# Designing a minibinder for a bacterial DNA repair methyltransferase

The binder covers a patch of bacterial methylated-DNA--protein-cysteine methyltransferase formed by two helical stretches and the loops that follow them. This surface mixes charged and polar side chains with leucines and accessible backbone.

Target sequence: MKYYHYYESPIGKLVIVHNDRGITNLYLAHLLQIENAIQEETDLIKEAVKQLDEYFNGLRQSFDLPLAPAGTHFQQKVWQALRNIPCGKTYSYKQIAEQIDNSKASRAIGMANNKNPILLLIPCHRVIGGNGKLVGFAAGLEVKKHLLTLEGTSYEC

Starting binder, 66 residues in three helices: SLLEEARELYNSLNPEQKKKYSRKYKKLFKEYKRRAKGSNNKGSRDEARERFLRRLLRALRRILRQ

Every structure and binding outcome here is computed, and none is measured. Each mutant is made from the running best, initially the starting binder, and compared with it.

## Alanine 6 to tyrosine and phenylalanine 29 to serine

What follows from enlarging one side chain and shrinking another?

Prediction: The mutant comes out far behind, with no reliable bound arrangement. Binder Ala6 previously grazes target Leu59, while Phe29 rests against target His146, Thr149 and Leu150. Crowding or lost nonpolar contact could be responsible.

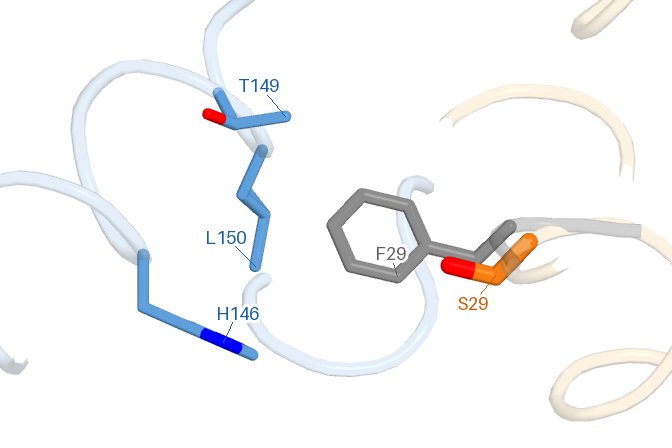
Phenylalanine 29 to serine near target His146, Thr149 and Leu150, with the old side chain gray, the new orange and the target blue. In every panel, a dashed line is a polar contact in that particular model; a bond that most other predictions lack is treated as absent in the text.

## Asparagine 11 to arginine

How does a positive charge fare in helix 1?

Prediction: It is predicted to boost binding and becomes the running best. A hydrogen bond to target Glu54 becomes a salt bridge, and binder Tyr10 also reaches Glu54. This apparently outweighs repulsion from target Lys50 and Arg60 and some lost contacts elsewhere.

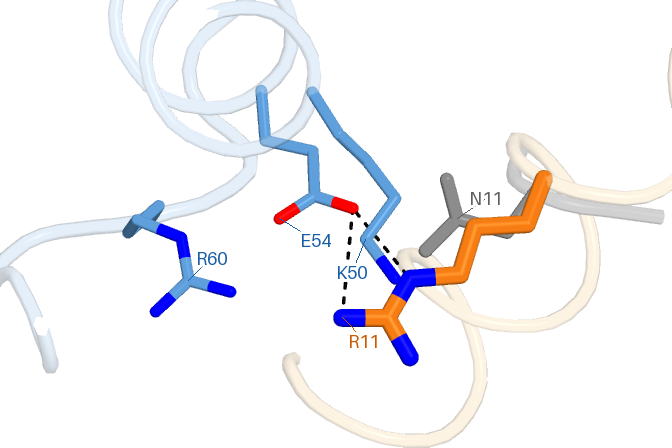
Asparagine 11 to arginine beside target Lys50, Glu54 and Arg60.

## Leucine 3 to alanine and tyrosine 25 to phenylalanine

What happens when helices 1 and 2 are both trimmed?

Prediction: Binding is far less likely, by the model, and the placement becomes uncertain. Beforehand, binder Leu3 touches target Leu59, and binder Tyr25 lies against target Asn57 and Gly58. This pairing cannot separate their effects.

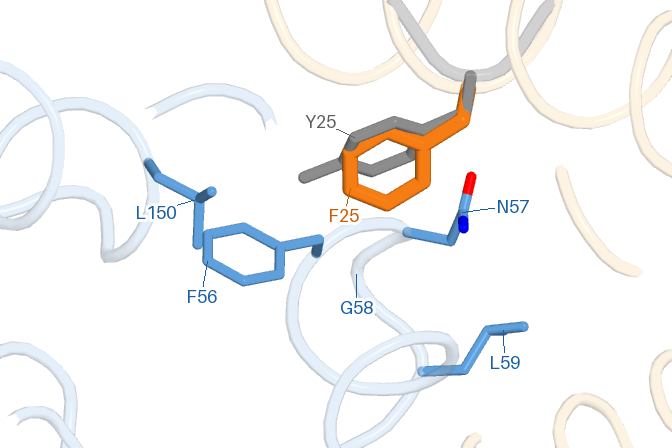
Tyrosine 25 to phenylalanine near target Phe56 through Leu59 and Leu150.

## Tyrosine 25 to leucine and phenylalanine 29 to glutamine

What if helix 2 exchanges two aromatic residues?

Prediction: Modelled binding drops sharply, leaving no dependable pose. The original rings cover target Asn57, Gly58, Thr149 and Leu150. Smaller or more polar replacements may cover them poorly, though neither substitution is isolated.

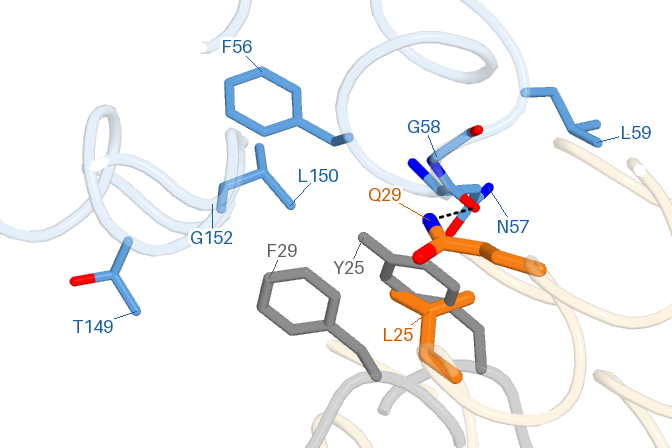
Tyrosine 25 to leucine and phenylalanine 29 to glutamine near target Phe56 through Leu59, Thr149 and Leu150.

## Tyrosine 21 to phenylalanine

What does removing this helix 2 hydroxyl do?

Prediction: It greatly diminishes predicted binding, and no convincing complex forms. Binder Tyr21 touches target Asn57 and Leu59 and hydrogen-bonds to the Asn57 backbone. Phenylalanine cannot supply that bond, which may matter at this stage of the design.

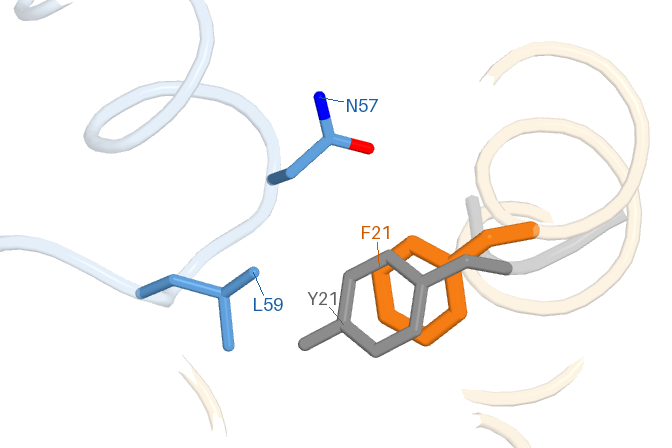
Tyrosine 21 to phenylalanine beside target Asn57 and Leu59.

## Arginine 11 to lysine

How do the two positive side chains compare?

Prediction: Lysine comes out behind. The salt bridge to target Glu54 disappears, and binder Leu3 and Arg7 lose contacts, although helix 2 gains some. Arginine's longer reach and broader charged tip probably suit this spot.

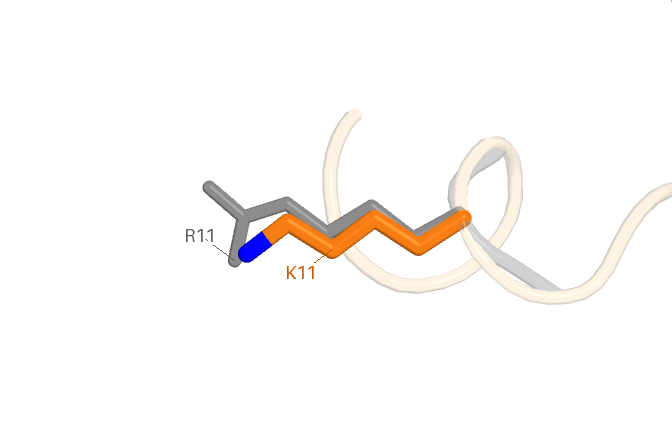
Arginine 11 to lysine, with no target residue close enough to draw.

## Serine 22 to methionine

How does a long, nonpolar side chain fare in helix 2?

Prediction: The mutant is less likely to bind, by the model. Binder Ser22 hydrogen-bonds to target Asn57, whereas methionine only brushes it. Binder Tyr25 trades target Gly58 for Phe56, apparently without making up the loss.

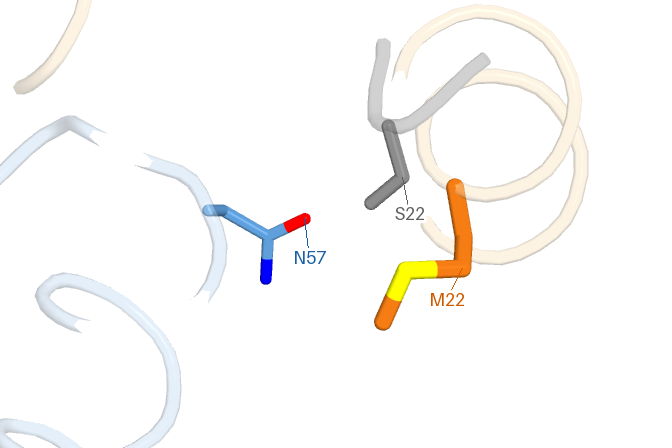
Serine 22 to methionine beside target Asn57.

## Leucine 3 to arginine and serine 22 to threonine

What comes of adding a charge and a methyl group?

Prediction: The pair comes out ahead and is carried forward. Binder Arg3 keeps leucine's contact with target Leu59 and adds hydrogen bonds to Gln61 and the Gly58 backbone. Binder Thr22 preserves the bond to target Asn57. The new bonds suggest a role for arginine, but the credit cannot be divided.

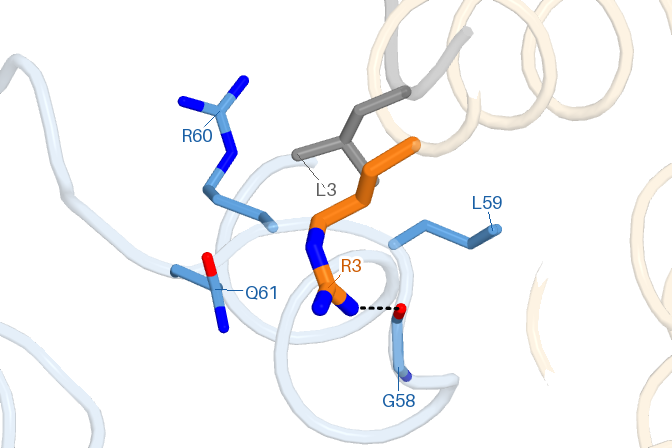
Leucine 3 to arginine beside target Gly58, Leu59, Arg60 and Gln61.

## Arginine 3 to leucine and tyrosine 10 to asparagine

How does helix 1 respond to this pair?

Prediction: The mutant falls far behind and has no trustworthy placement. It gives up Arg3's hydrogen bonds and the Tyr10 ring that lies against target Glu54 and Leu59. Earlier designs accommodate leucine, casting suspicion on asparagine without isolating it.

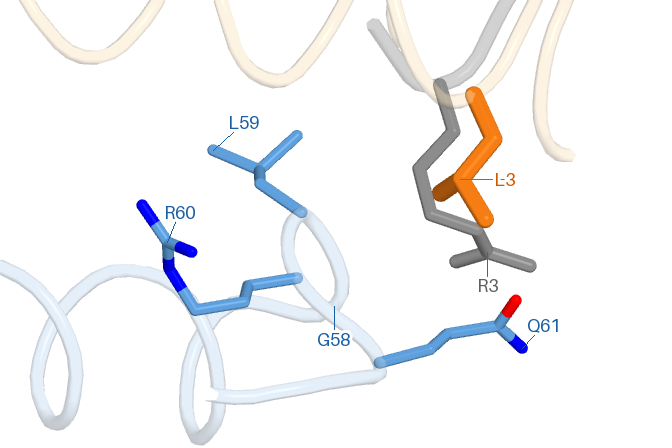
Arginine 3 to leucine near target Gly58, Leu59, Arg60 and Gln61.

## Tyrosine 25 to phenylalanine

What does this substitution do on its own?

Prediction: It strongly boosts modelled binding and gives a new running best. The ring keeps target Asn57 and Gly58 and adds Phe56, while binder Arg45 hydrogen-bonds to target Ser154. Shedding the hydroxyl may let the ring settle closer. The earlier paired result may therefore reflect Ala3 or the different background.

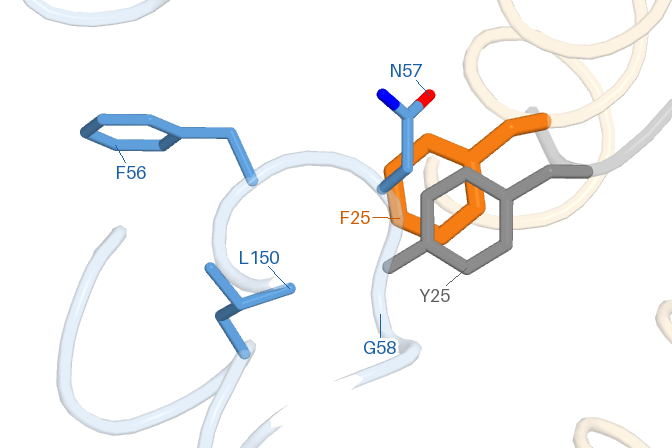
Tyrosine 25 to phenylalanine beside target Phe56, Asn57, Gly58 and Leu150.

## Glutamate 8 to alanine

What is the effect of removing a negative charge from helix 1?

Prediction: The mutant is less likely to bind, by the model. Neither side chain consistently touches the target, so the contacts leave this unexplained.

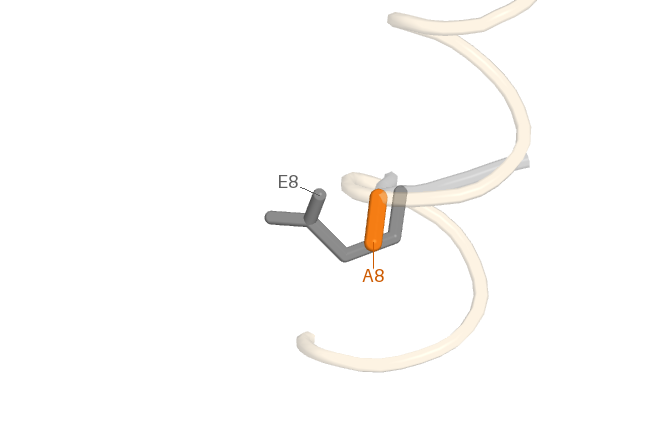
Glutamate 8 to alanine, with no target residue close enough to draw.

## Phenylalanine 29 to valine

How does a compact nonpolar residue compare with the ring?

Prediction: Valine comes out behind. Binder Phe29 spans target His146, Thr149 and Leu150, but valine only skims Thr149. Being nonpolar seems insufficient without the reach.

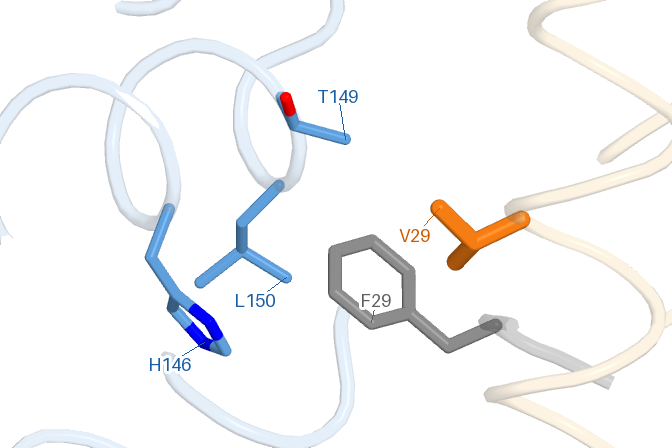
Phenylalanine 29 to valine near target His146, Thr149 and Leu150.

## Arginine 3 to phenylalanine

How does a ring fare at the start of helix 1?

Prediction: It is expected to diminish binding. Contact with target Leu59 and Gln61 survives, but the hydrogen bond to the Gly58 backbone goes. This loop seems to favor a side chain that can also donate hydrogen bonds.

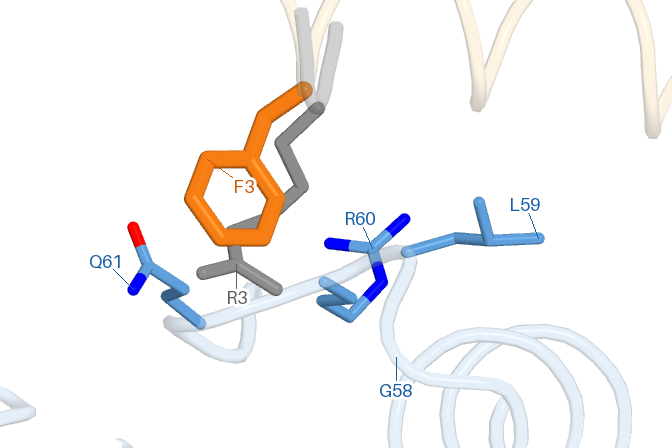
Arginine 3 to phenylalanine beside target Gly58, Leu59, Arg60 and Gln61.

## Threonine 22 to asparagine

What if an amide replaces the hydroxyl?

Prediction: Binding becomes much less likely, by the model. The hydrogen bond to target Asn57 persists, while binder Phe25 loses target Gly58. The amide may shift the neighboring fit, though the contacts hardly explain so large a drop.

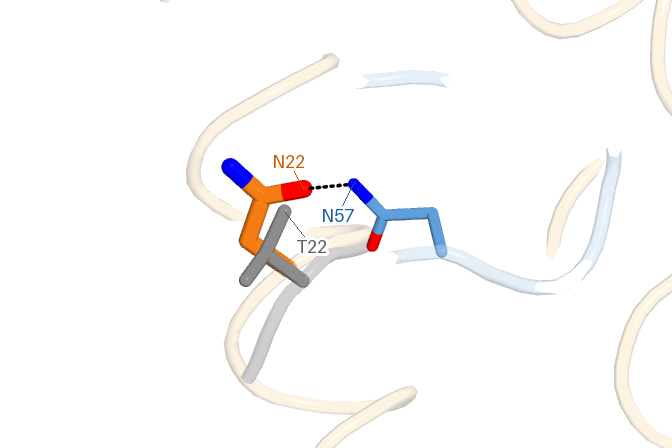
Threonine 22 to asparagine beside target Asn57.

## Arginine 7 to leucine and serine 39 to alanine

What follows from less polar residues in helix 1 and a loop?

Prediction: The mutant comes out ahead and becomes the running best. Binder Leu7 still touches target Glu54 and Leu59 but gives up arginine's bond to the Leu59 backbone, which binder Arg3 takes over in place of Gly58. Binder Arg49 bonds to the target's Leu150 backbone. Removing a charge near target Arg60 may help, but Ala39, which makes no lasting target contact, could also contribute.

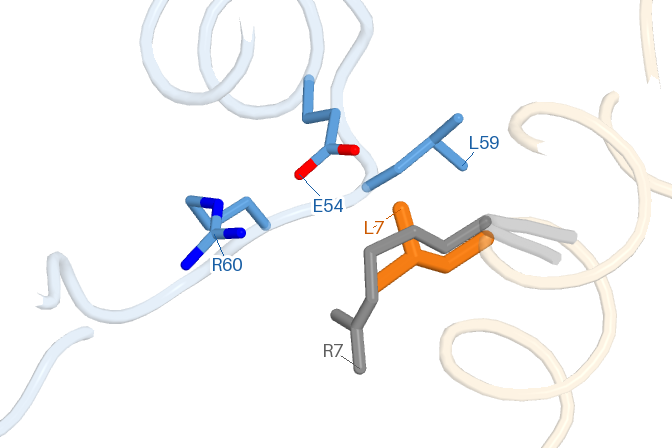
Arginine 7 to leucine beside target Glu54, Leu59 and Arg60.

## Arginine 11 to tryptophan

How does a large, neutral ring compare here?

Prediction: Modelled binding falls steeply. Tryptophan touches and hydrogen-bonds to target Glu54 but cannot form the salt bridge, and binder Arg3 loses its bond to the target's Leu59 backbone. Together with the asparagine and lysine results, this suggests a need for charge with reach.

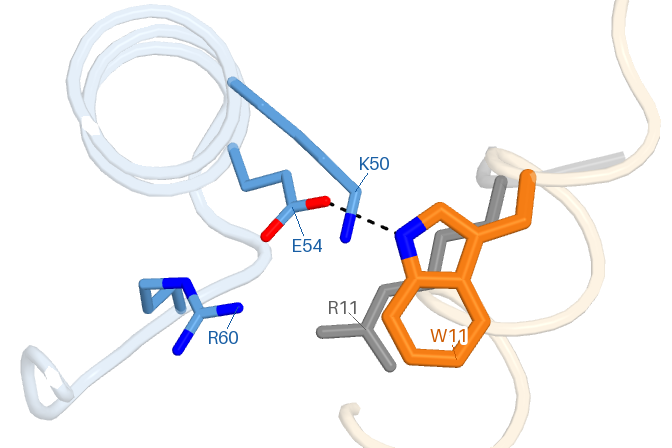
Arginine 11 to tryptophan beside target Lys50, Glu54 and Arg60.

## Tyrosine 21 to phenylalanine

What does this substitution do in the present background?

Prediction: The mutant comes out about level, so the running best keeps tyrosine. The ring still touches target Asn57 but loses Leu59 and the backbone hydrogen bond. The substitutions adopted since the earlier attempt may make those contacts dispensable.

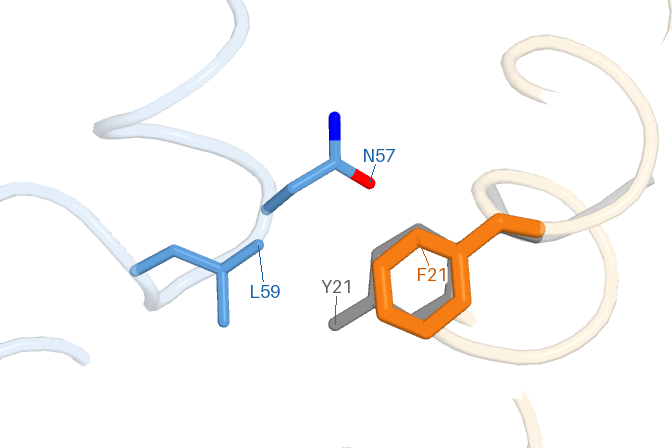
Tyrosine 21 to phenylalanine beside target Asn57 and Leu59.

## What this target wants from a binder

The best design carries Arg3, Leu7, Arg11, Thr22, Phe25 and Ala39. It comes out far ahead of the start in the prediction, with a confidently modelled interface.

Final binder: SLREEALELYRSLNPEQKKKYTRKFKKLFKEYKRRAKGANNKGSRDEARERFLRRLLRALRRILRQ

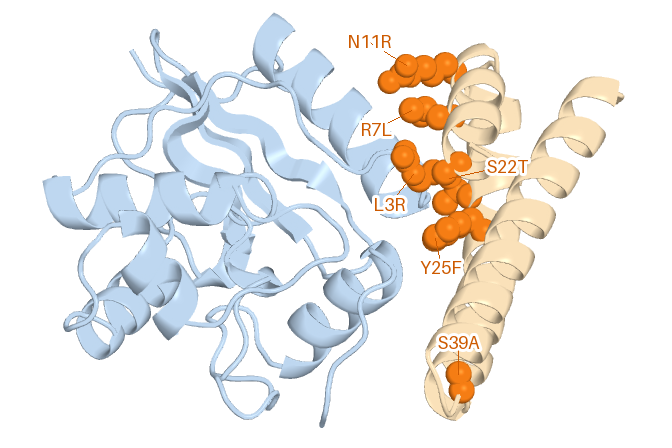
The final complex, with the target pale blue, the binder pale orange and the substituted side chains as orange spheres.

In helix 1, the predictions favor Arg3 to hydrogen-bond with the target's loop around Leu59 and Gln61, and Arg11 to pair with target Glu54. Between them, binder Leu7 and Tyr10 lie against target Glu54 and Leu59, though neither is tested alone.

In helix 2, they favor a small hydroxyl side chain at position 22 for target Asn57, Phe25 over target Phe56 through Gly58, and Phe29 across target His146, Thr149 and Leu150. Tyrosine is the safer choice at binder position 21, although its hydroxyl matters less in the final design. Binder Tyr32, Lys33, Arg45 and Arg49 complete the contact from target Thr149 to Ser154.

The predictions argue against shrinking binder Phe29, placing methionine or asparagine at 22, putting a ring in place of either Arg3 or Arg11, shortening Arg11 to lysine, or trimming Glu8 to alanine. They favor judging each substitution in its own background, since the same change can fare very differently as the rest of the binder changes.